# Fitting a nanobody to a charged helix and loop

How does a binder grip a surface whose charged and polar groups are already comfortable in water? Any group it buries needs a new partner, while any exposed hydrocarbon needs a cover of matching shape. Our target, a DUF2513 domain-containing protein from Lactococcus, poses both problems where a helix runs into a loop. Every structure here is computed, and every effect comes from comparing predicted interfaces, with nothing measured.

The target sequence: MSDMKLNHDCVRDFLLDIEENQKLGYAYGSEDIGRHLLQYTDEEIIYSIQQLSQANLINATAIYSMDLIGSYVISGITWDGNKFLDGVRDQDKWSKIKDVTKSGSMFALKATVTAMISHSF

The starting nanobody: QLQLVESGGGLVQAGGSLRLSCTASGSTYSMGWFRQGPGKEREFVASISRSGRTTYYVDSVKGRFTISRDNAKNTLYLQMNSLKSEDTAVYYCAAVSYLGGRRIYHWGKGTRVTVSS

The two are predicted to dock like this:
């Protein structure tokens, strides 16, 4: 399997899409996001969900087809996920975060955002 | 089945403007524009949410292109200003659906834009 690289813009746009479009009491899933975010591939969207879930920034449940993950249902953004989203919402801050993040991993991105929030200058 | 029909393409000099339209046969969620230049792969240009409130642009067109929609007419627009020769391409209207977990793009037939110097 080729190495997957996290698309940082997809992560941010994904969270913004959930915030804008998820409504209380309605199901929301990776396919809804795919219909909204035409610019990203299925692989980019699914990888972003996996990484955000592993980082405890969203709650997502995998839906299997023939023992493979075919889609996700998003339960919501976690407390830490909302804190992260507030840190990346502003476009100028987002550009800086991308510039200073040293690797493409979700761990590095989360650490950078956390540091930027803690140094509210 | 969702059908998308583009119009508004043509020949224009660099620095000029064009407005593309795309009429959908039914209501959609987000819609967008892709383009395919000579010898290149199809690339994303812009998209807009169903409400019209959220837009995305590829960096090369930011500030020059504006996407909009009129839901009463099921019509998507792309206003292209300050056109450059590298904008020469066939422009495709797009929407996405899913069938059995498989992502499916719905494409129009395309409308040709040629930017001369």
């Amino acid at each position: 399997m080729s190495d997957m690289k996290l698309n940082h813009d997809c992560v941010r746009d994904f969270l913004l899409d959930i915030e804008e479009n998820q409504k209380l009491g309605y199901a929301y899933g990776s396919e809804d996001i795919g219909r909204h975010l035409l610019q990203y591939t299925d692989e980019e969207i699914i990888y972003s969900i996996q990484q955000l879930s592993q980082a405890n920034l969203i709650n997502a449940t995998a839906i299997y087809s023939m023992d493979l993950i075919g889609s996700y249902v998003i339960s919501g953004i976690t407390w830490d996920g909302n804190k992260f989203l507030d840190g990346v919402r502003d476009q100028d801050k987002w550009s800086k975060i991308k510039d200073v993040t040293k690797s493409g991993s979700m761990f590095a991105l989360k650490a950078t955002v956390t540091a930027m929030i803690s140094h509210s200058f | 089945q969702l059908q998308l029909v583009e119009s508004g393409g043509g020949l224009v000099q660099a620095g000029g403007s064009l407005r593309l339209s795309c009429t959908a046969s039914g209501s959609t969620y987000s819609m967008g524009w892709f383009r395919q230049g000579p010898g290149k792969e199809r690339e994303f240009v812009a998209s807009i949410s169903r409400s019209g409130r959220t837009t995305y642009y590829v960096d090369s067109v930011k500030g020059r292109f504006t996407i909009s929609r009129d839901n009463a007419k099921n019509t998507l627009y792309l206003q292209m200003n300050s056109l450059k020769s590298e904008d020469t391409a066939v422009y495709y209207c797009a929407a996405v659906s899913y069938l059995g977990g498989r992502r499916i793009y719905h494409w129009g037939k395309g409308t040709r834009v040629t930017v001369s110097s």

Numbering runs sequentially along each chain, without an antibody scheme. Each mutant is made from the incumbent, the best design so far.

## CDR2 and the base of CDR3

It seems from the prediction that S51T, T54R, Y56H and V96G, placed together in the starting design, are unfavorable to binding. The new Arg54 makes a salt bridge with target Glu20, and His56 hydrogen bonds to target Asp13 and Gln39. But Tyr56's contact with target Leu37 is gone, Gly96 only grazes target Arg35 and Leu38, and binder Phe34 loses that leucine too. The lost packing may outweigh the polar gains.

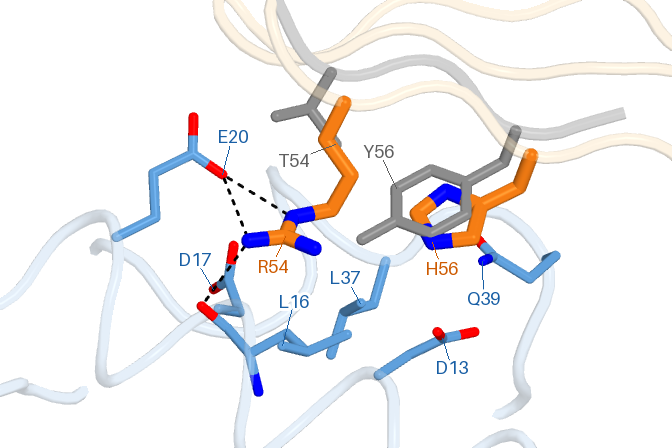
Y56H and T54R near target Asp13, Glu20 and Gln39, with old side chains gray, new ones orange and target residues blue. Dashes in these pictures mark polar contacts in a single prediction; only those that persist from model to model count as bonds in the text.

For predicted binding, V96A alone is inconsequential. Valine rests against target Arg35 and Leu38, whereas the shorter alanine just brushes them. The extra two methyl groups apparently add little, and the starting design stays the incumbent.

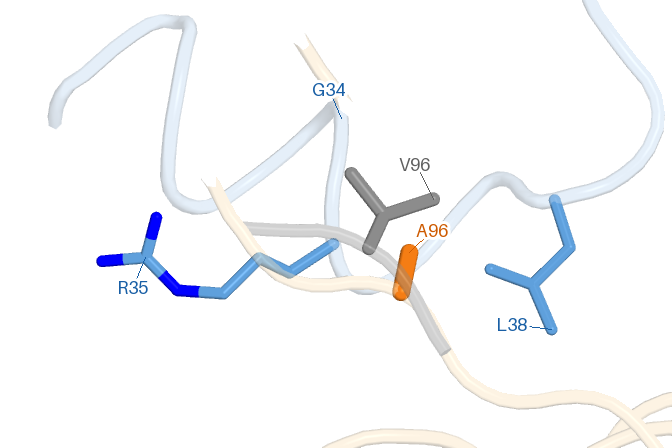
V96A beside target Gly34, Arg35 and Leu38.

A95G, V96Y and G101R on this target: a large predicted impairment. The mutant cannot be placed reliably, so its contacts are unknown. Tyrosine may be too big for valine's spot beside target Arg35 and Leu38, though the other replacements also change the bulk and flexibility of CDR3.

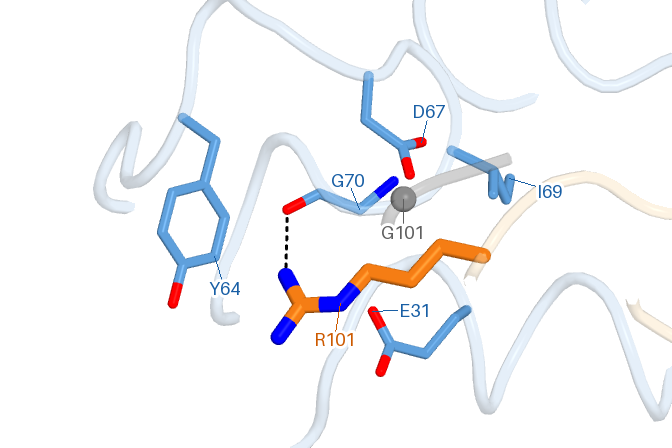
G101R near target Glu31, Asp67 and Gly70.

## CDR3 and the end of the target helix

In our computational screen, V96N, G101H and R103Y are predicted to weaken binding greatly. The incumbent's Arg103 hydrogen bonds to the backbone of target Gly34, Leu37 and Tyr40 and forms a salt bridge with target Asp42. Arginine suits the end of a helix, where backbone carbonyls often lack partners. Tyrosine has neither its charge nor its several donors, which may be why no dependable binding geometry emerges.

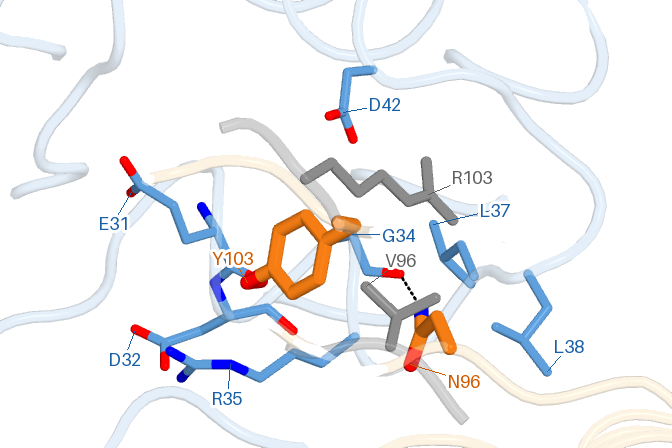
R103Y and V96N near target Gly34, Leu38 and Asp42.

With G32D, S47K, S51F and R103Q, modelled binding comes out far weaker than the incumbent's, and the docking is uncertain. Glutamine can donate hydrogen bonds but cannot balance the charge of target Asp42. Binder positions 32 and 47 both border target Leu38, so new charges there could also be costly.

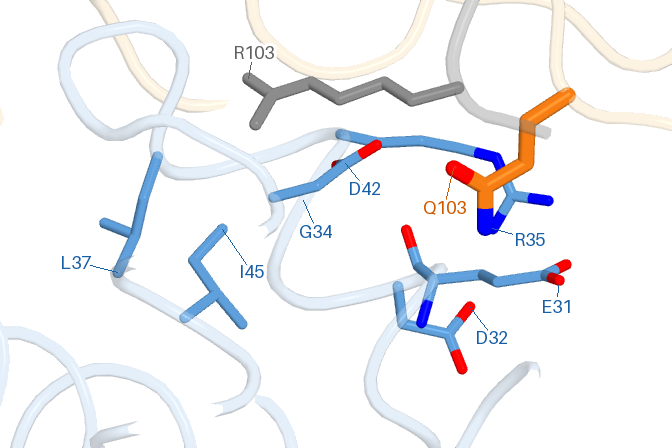
R103Q laid onto the incumbent's pose, near target Gly34, Leu37 and Asp42.

A94T, at the base of CDR3, strongly disfavors predicted binding. Alanine makes only glancing contact with target Leu38, yet this single replacement leaves the complex without a credible arrangement. There may be no room for a branched side chain, either against the target or within the nanobody. A light contact does not mean a position is free to change.

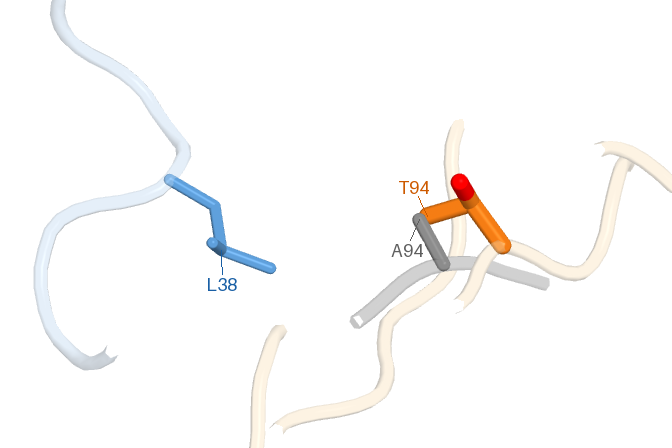
A94T beside target Leu38.

Placed in the incumbent, Y29Q, S30V, S51Y and R103M seem very unfavorable to computed binding. Methionine has much of arginine's reach but cannot reproduce its polar bonds. The replacements also alter the binder residues lying against target Arg35 and His36, and without a trustworthy structure the blame cannot be divided.

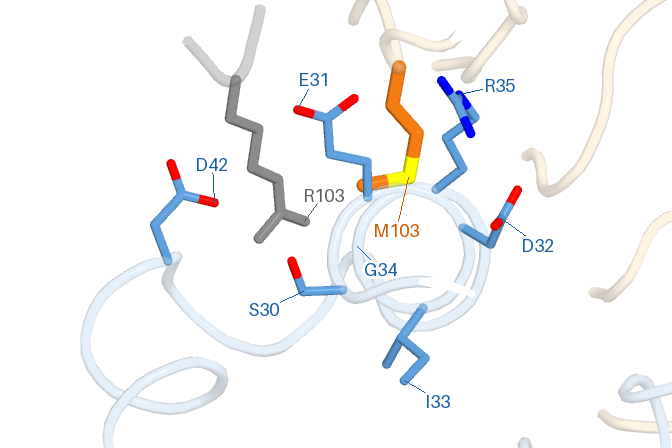
R103M overlaid on the incumbent's pose, with target Gly34, Arg35 and Asp42.

For binding to the target, S30V, V96W and R103N are predicted to be very harmful. The pose is again unresolved. Asparagine is neutral and probably too short to link the target's backbone to its Asp42, while tryptophan may crowd target Leu38.

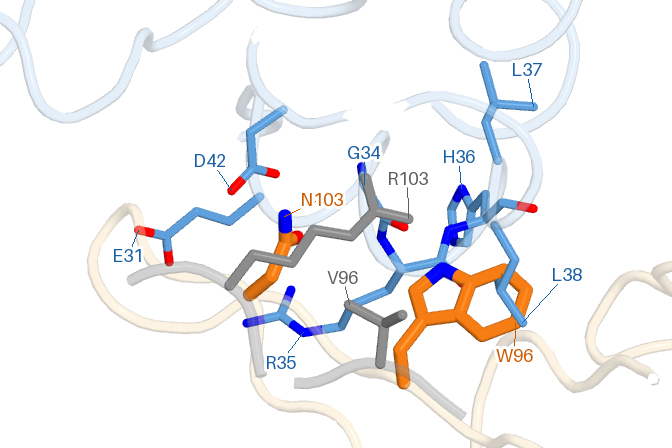
R103N and V96W set onto the incumbent's pose, near target Arg35, Leu38 and Asp42.

## Around the target's Leu38 and Arg35

R50K, V96A and Y105F on this target: a predicted improvement, and this mutant becomes the incumbent. Tyr105 hydrogen bonds to the backbone of target Leu38, whereas Phe105, lacking the hydroxyl, makes a nonpolar contact with that leucine. Binder position 50 has no lasting target contact before or after, and V96A alone is neutral. That makes Y105F the likeliest contributor, although no mutant isolates it.

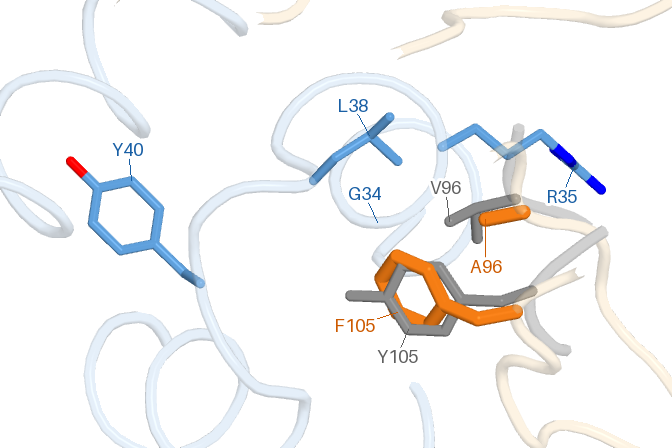
V96A and Y105F around target Arg35, Leu38 and Tyr40.

Our screen predicts that Y29Q strengthens binding, so it is carried forward. Both tyrosine and glutamine lie against target Arg35 from this CDR1 position, and the contacts do not explain the gain. A flexible polar side chain may simply fit better beside that charge.

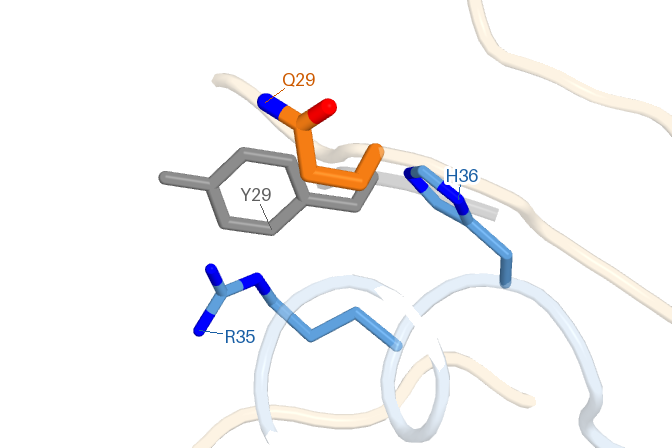
Y29Q beside target Arg35 and His36.

With Q29Y, R53G, A96V and F105Y, predicted binding comes out much weaker than the incumbent's. Tyr105 regains its hydrogen bond to the target backbone, Val96 presses on target Leu38, and binder position 53 still only skims target Glu20. These contacts offer no clear cause, but the result fits the history, since three of the replacements undo changes made in improved designs.

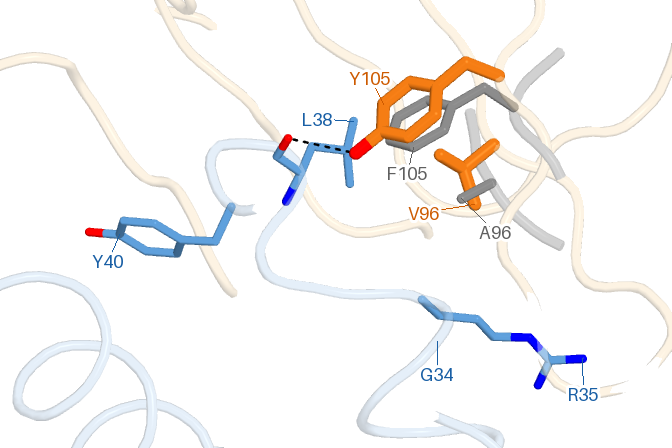
A96V and F105Y near target Arg35, Leu38 and Tyr40.

Within the binding loops, T54H, Y98K, R103P and F105L heavily disfavor modelled binding, leaving no convincing complex. The incumbent's Tyr98 lies across target Glu31, Gly34 and Arg35, a broad contact that lysine is unlikely to copy. Proline can supply none of Arg103's hydrogen bonds and may also distort CDR3.

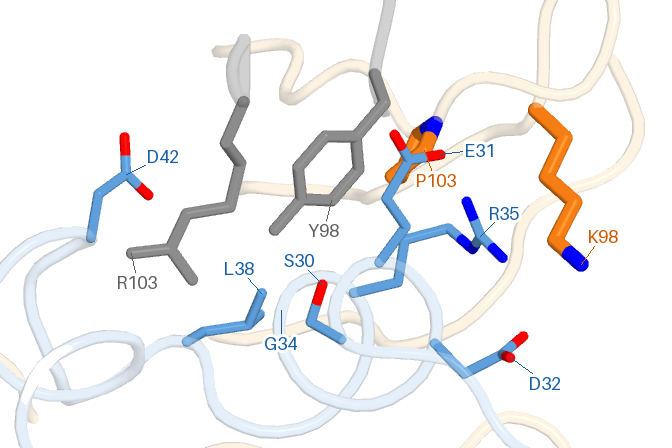
R103P and Y98K laid onto the incumbent's pose, near target Glu31, Arg35 and Asp42.

## CDR1 and the face of the helix

It seems that Q29D, M31I, S97T and L99I are favorable to predicted binding, and all four enter the incumbent. Where glutamine simply leans on target Arg35, Asp29 forms a salt bridge with it and a hydrogen bond to target His36. Binder positions 31 and 97 remain marginal contacts, and 99 has no steady partner. Charge pairing is the plausible explanation, though the companions could help shape the loops. In this design, binder Thr54 also hydrogen bonds to target Glu20.

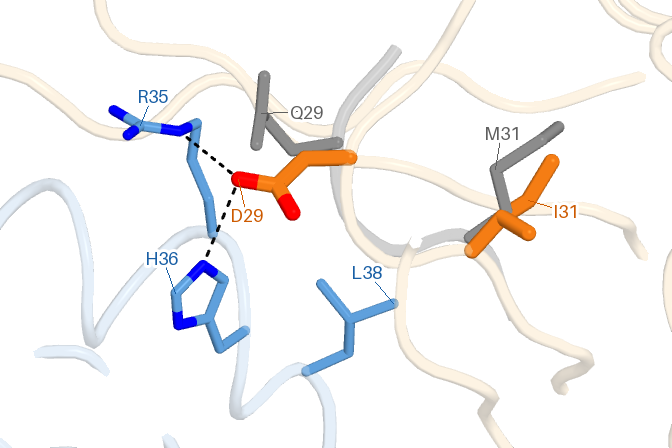
Q29D and M31I with target Arg35, His36 and Leu38.

For computed binding, S30P is severely harmful. The binder's serine sits against target His36, and proline loses that contact. Neighboring Asp29 loses both its polar bonds, and Thr54 its bond to target Glu20. New contacts from binder Ile31 and Ser47 do not compensate. Proline's constrained backbone probably reshapes CDR1 and shifts how the nanobody sits.

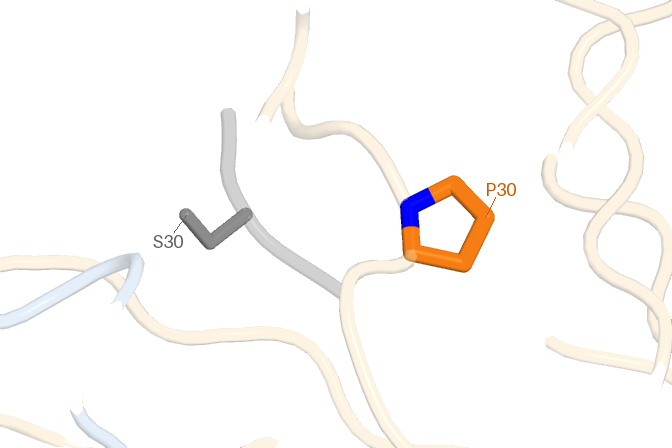
S30P with the old binder laid onto the new pose, where no target residue is close enough to draw.

D29N, Y98H and F105I on this target: a large expected impairment. Neutral Asn29 gives up the salt bridge to target Arg35, His98 no longer covers target Gly34, and Ile105 hardly reaches target Leu38. Contacts from CDR2 to target Glu20 and Gln39 also vanish. Each replacement looks fairly conservative, but together they appear to loosen the whole interface.

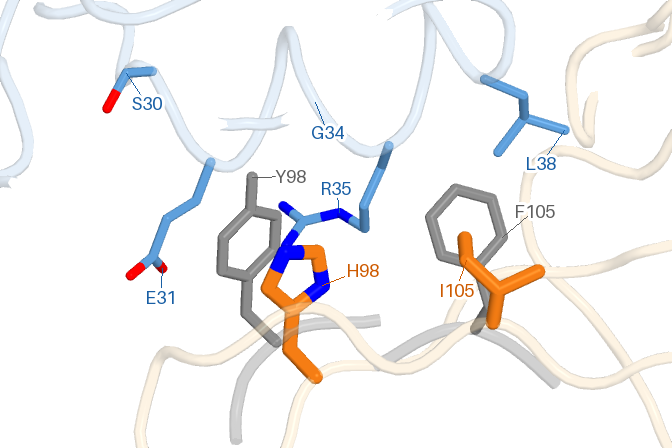
Y98H and F105I near target Glu31, Gly34, Arg35 and Leu38.

In the screen, T54I, Y98R and R103I are predicted to weaken binding sharply. Ile103 keeps only a faint touch on the helix, losing arginine's hydrogen bonds and salt bridge, and Ile54 meets target Glu20 without a hydrogen bond. Arg98 does bond to the backbone of target Ser30 and Ile33, but an arginine there apparently cannot stand in for one at 103.

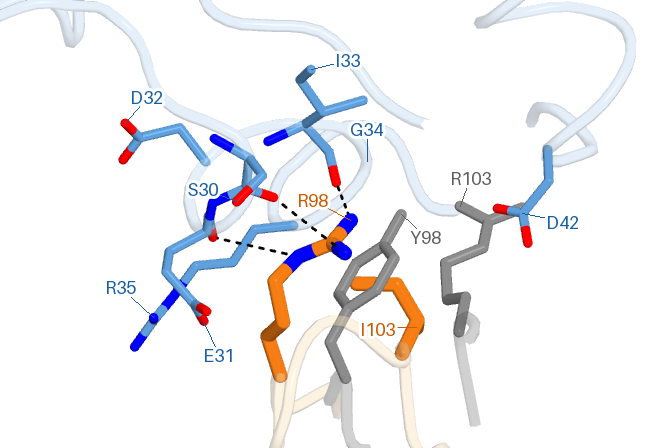
Y98R and R103I with target Ser30, Ile33, Gly34 and Asp42.

## The CDR2 flank and the target loop

With S47H, Y56Q and T97A, computed binding comes out far below the incumbent's. His47 gains a hydrogen bond to the backbone of target His36 and a contact with target Leu38. However, Tyr56 spans target Asp13, Leu37 and Gln39, while Gln56 only hydrogen bonds to the aspartate, and binder Phe44 slips off target Leu38. As in the first mutant, new polar bonds seem a poor trade for aromatic packing.

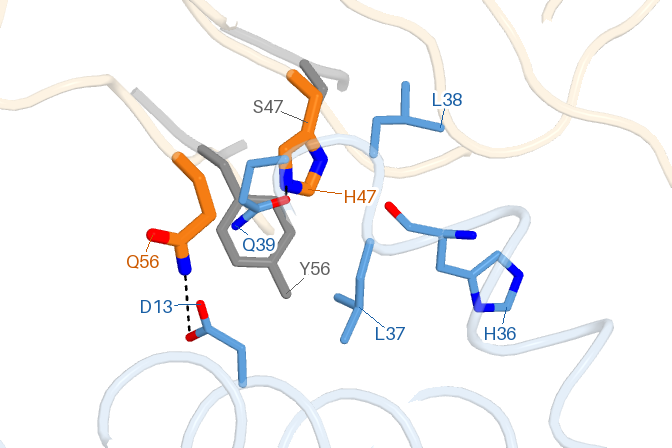
Y56Q and S47H near target Asp13, His36, Leu37 and Gln39.

Within the binding region, Y56R, A94I and R103H are expected to disfavor binding strongly. No reliable pose is available, but there are three suspects. The ring over target Leu37 is removed, the alanine beside target Leu38 grows, and a short, mostly neutral histidine replaces the partner of target Asp42.

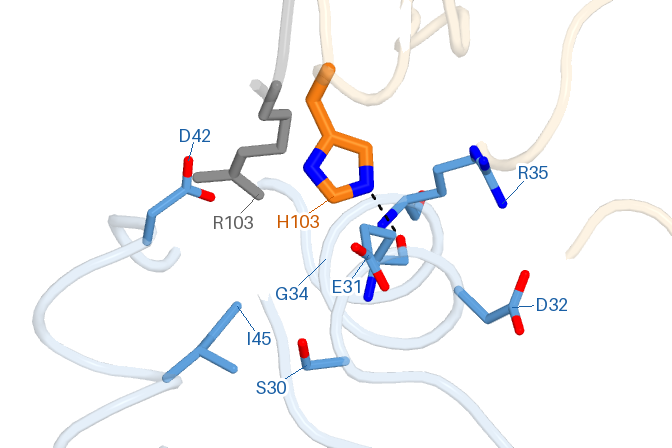
R103H near target Gly34, Asp42 and Ile45.

Placed in the incumbent, S30T, T54R, Y56N and A96E seem highly unfavorable to modelled binding, and the nanobody's placement is unclear. Asparagine probably cannot cover the patch under Tyr56, and Glu96 may pay to bury its charge beside target Leu38. The incumbent stays.

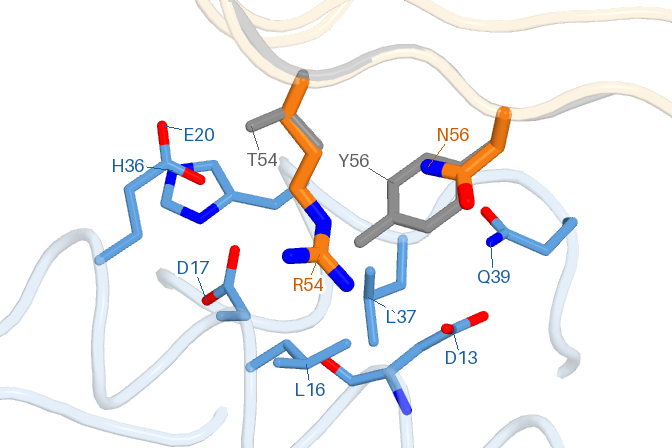
Y56N and T54R overlaid on the incumbent's pose, near target Asp13, Glu20, Leu37 and Gln39.

## The whole interface

The best design carries Y29D, M31I, R50K, V96A, S97T, L99I and Y105F. Its interface is modelled with confidence, and its predicted binding is far better than the starting nanobody's.

Its sequence: QLQLVESGGGLVQAGGSLRLSCTASGSTDSIGWFRQGPGKEREFVASISKSGRTTYYVDSVKGRFTISRDNAKNTLYLQMNSLKSEDTAVYYCAAATYIGGRRIFHWGKGTRVTVSS

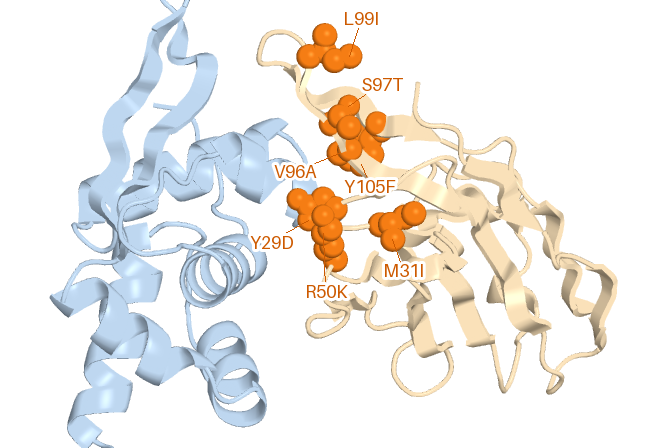
The final complex, with the target pale blue, the binder pale orange and side chains that differ from the start as orange spheres.

The predictions favor two complementary charges on the binder. Arg103 pairs with target Asp42 while bonding to the backbone at the helix end, and Asp29 meets target Arg35 and His36. Every mutant lacking Arg103 fares far worse, although each carries other replacements too.

Around these charges, they favor aromatic cover: binder Phe34, Phe44 and Phe105 around target Leu38, binder Tyr98 along the helix, and binder Tyr56 across target Asp13, Leu37 and Gln39. Small polar residues complete the surface, with binder Ser30 against target His36 and binder Thr54 bonded to target Glu20.

The clearest things to avoid in the binder are proline at 30 and threonine in place of Ala94, each very damaging alone in the predictions. Position 96 accepts alanine or valine, while bulky or polar residues there appear only in much poorer combinations. Finally, be wary of gaining a hydrogen bond at the cost of an aromatic contact, because the predictions favor keeping the target's Leu37 and Leu38 covered.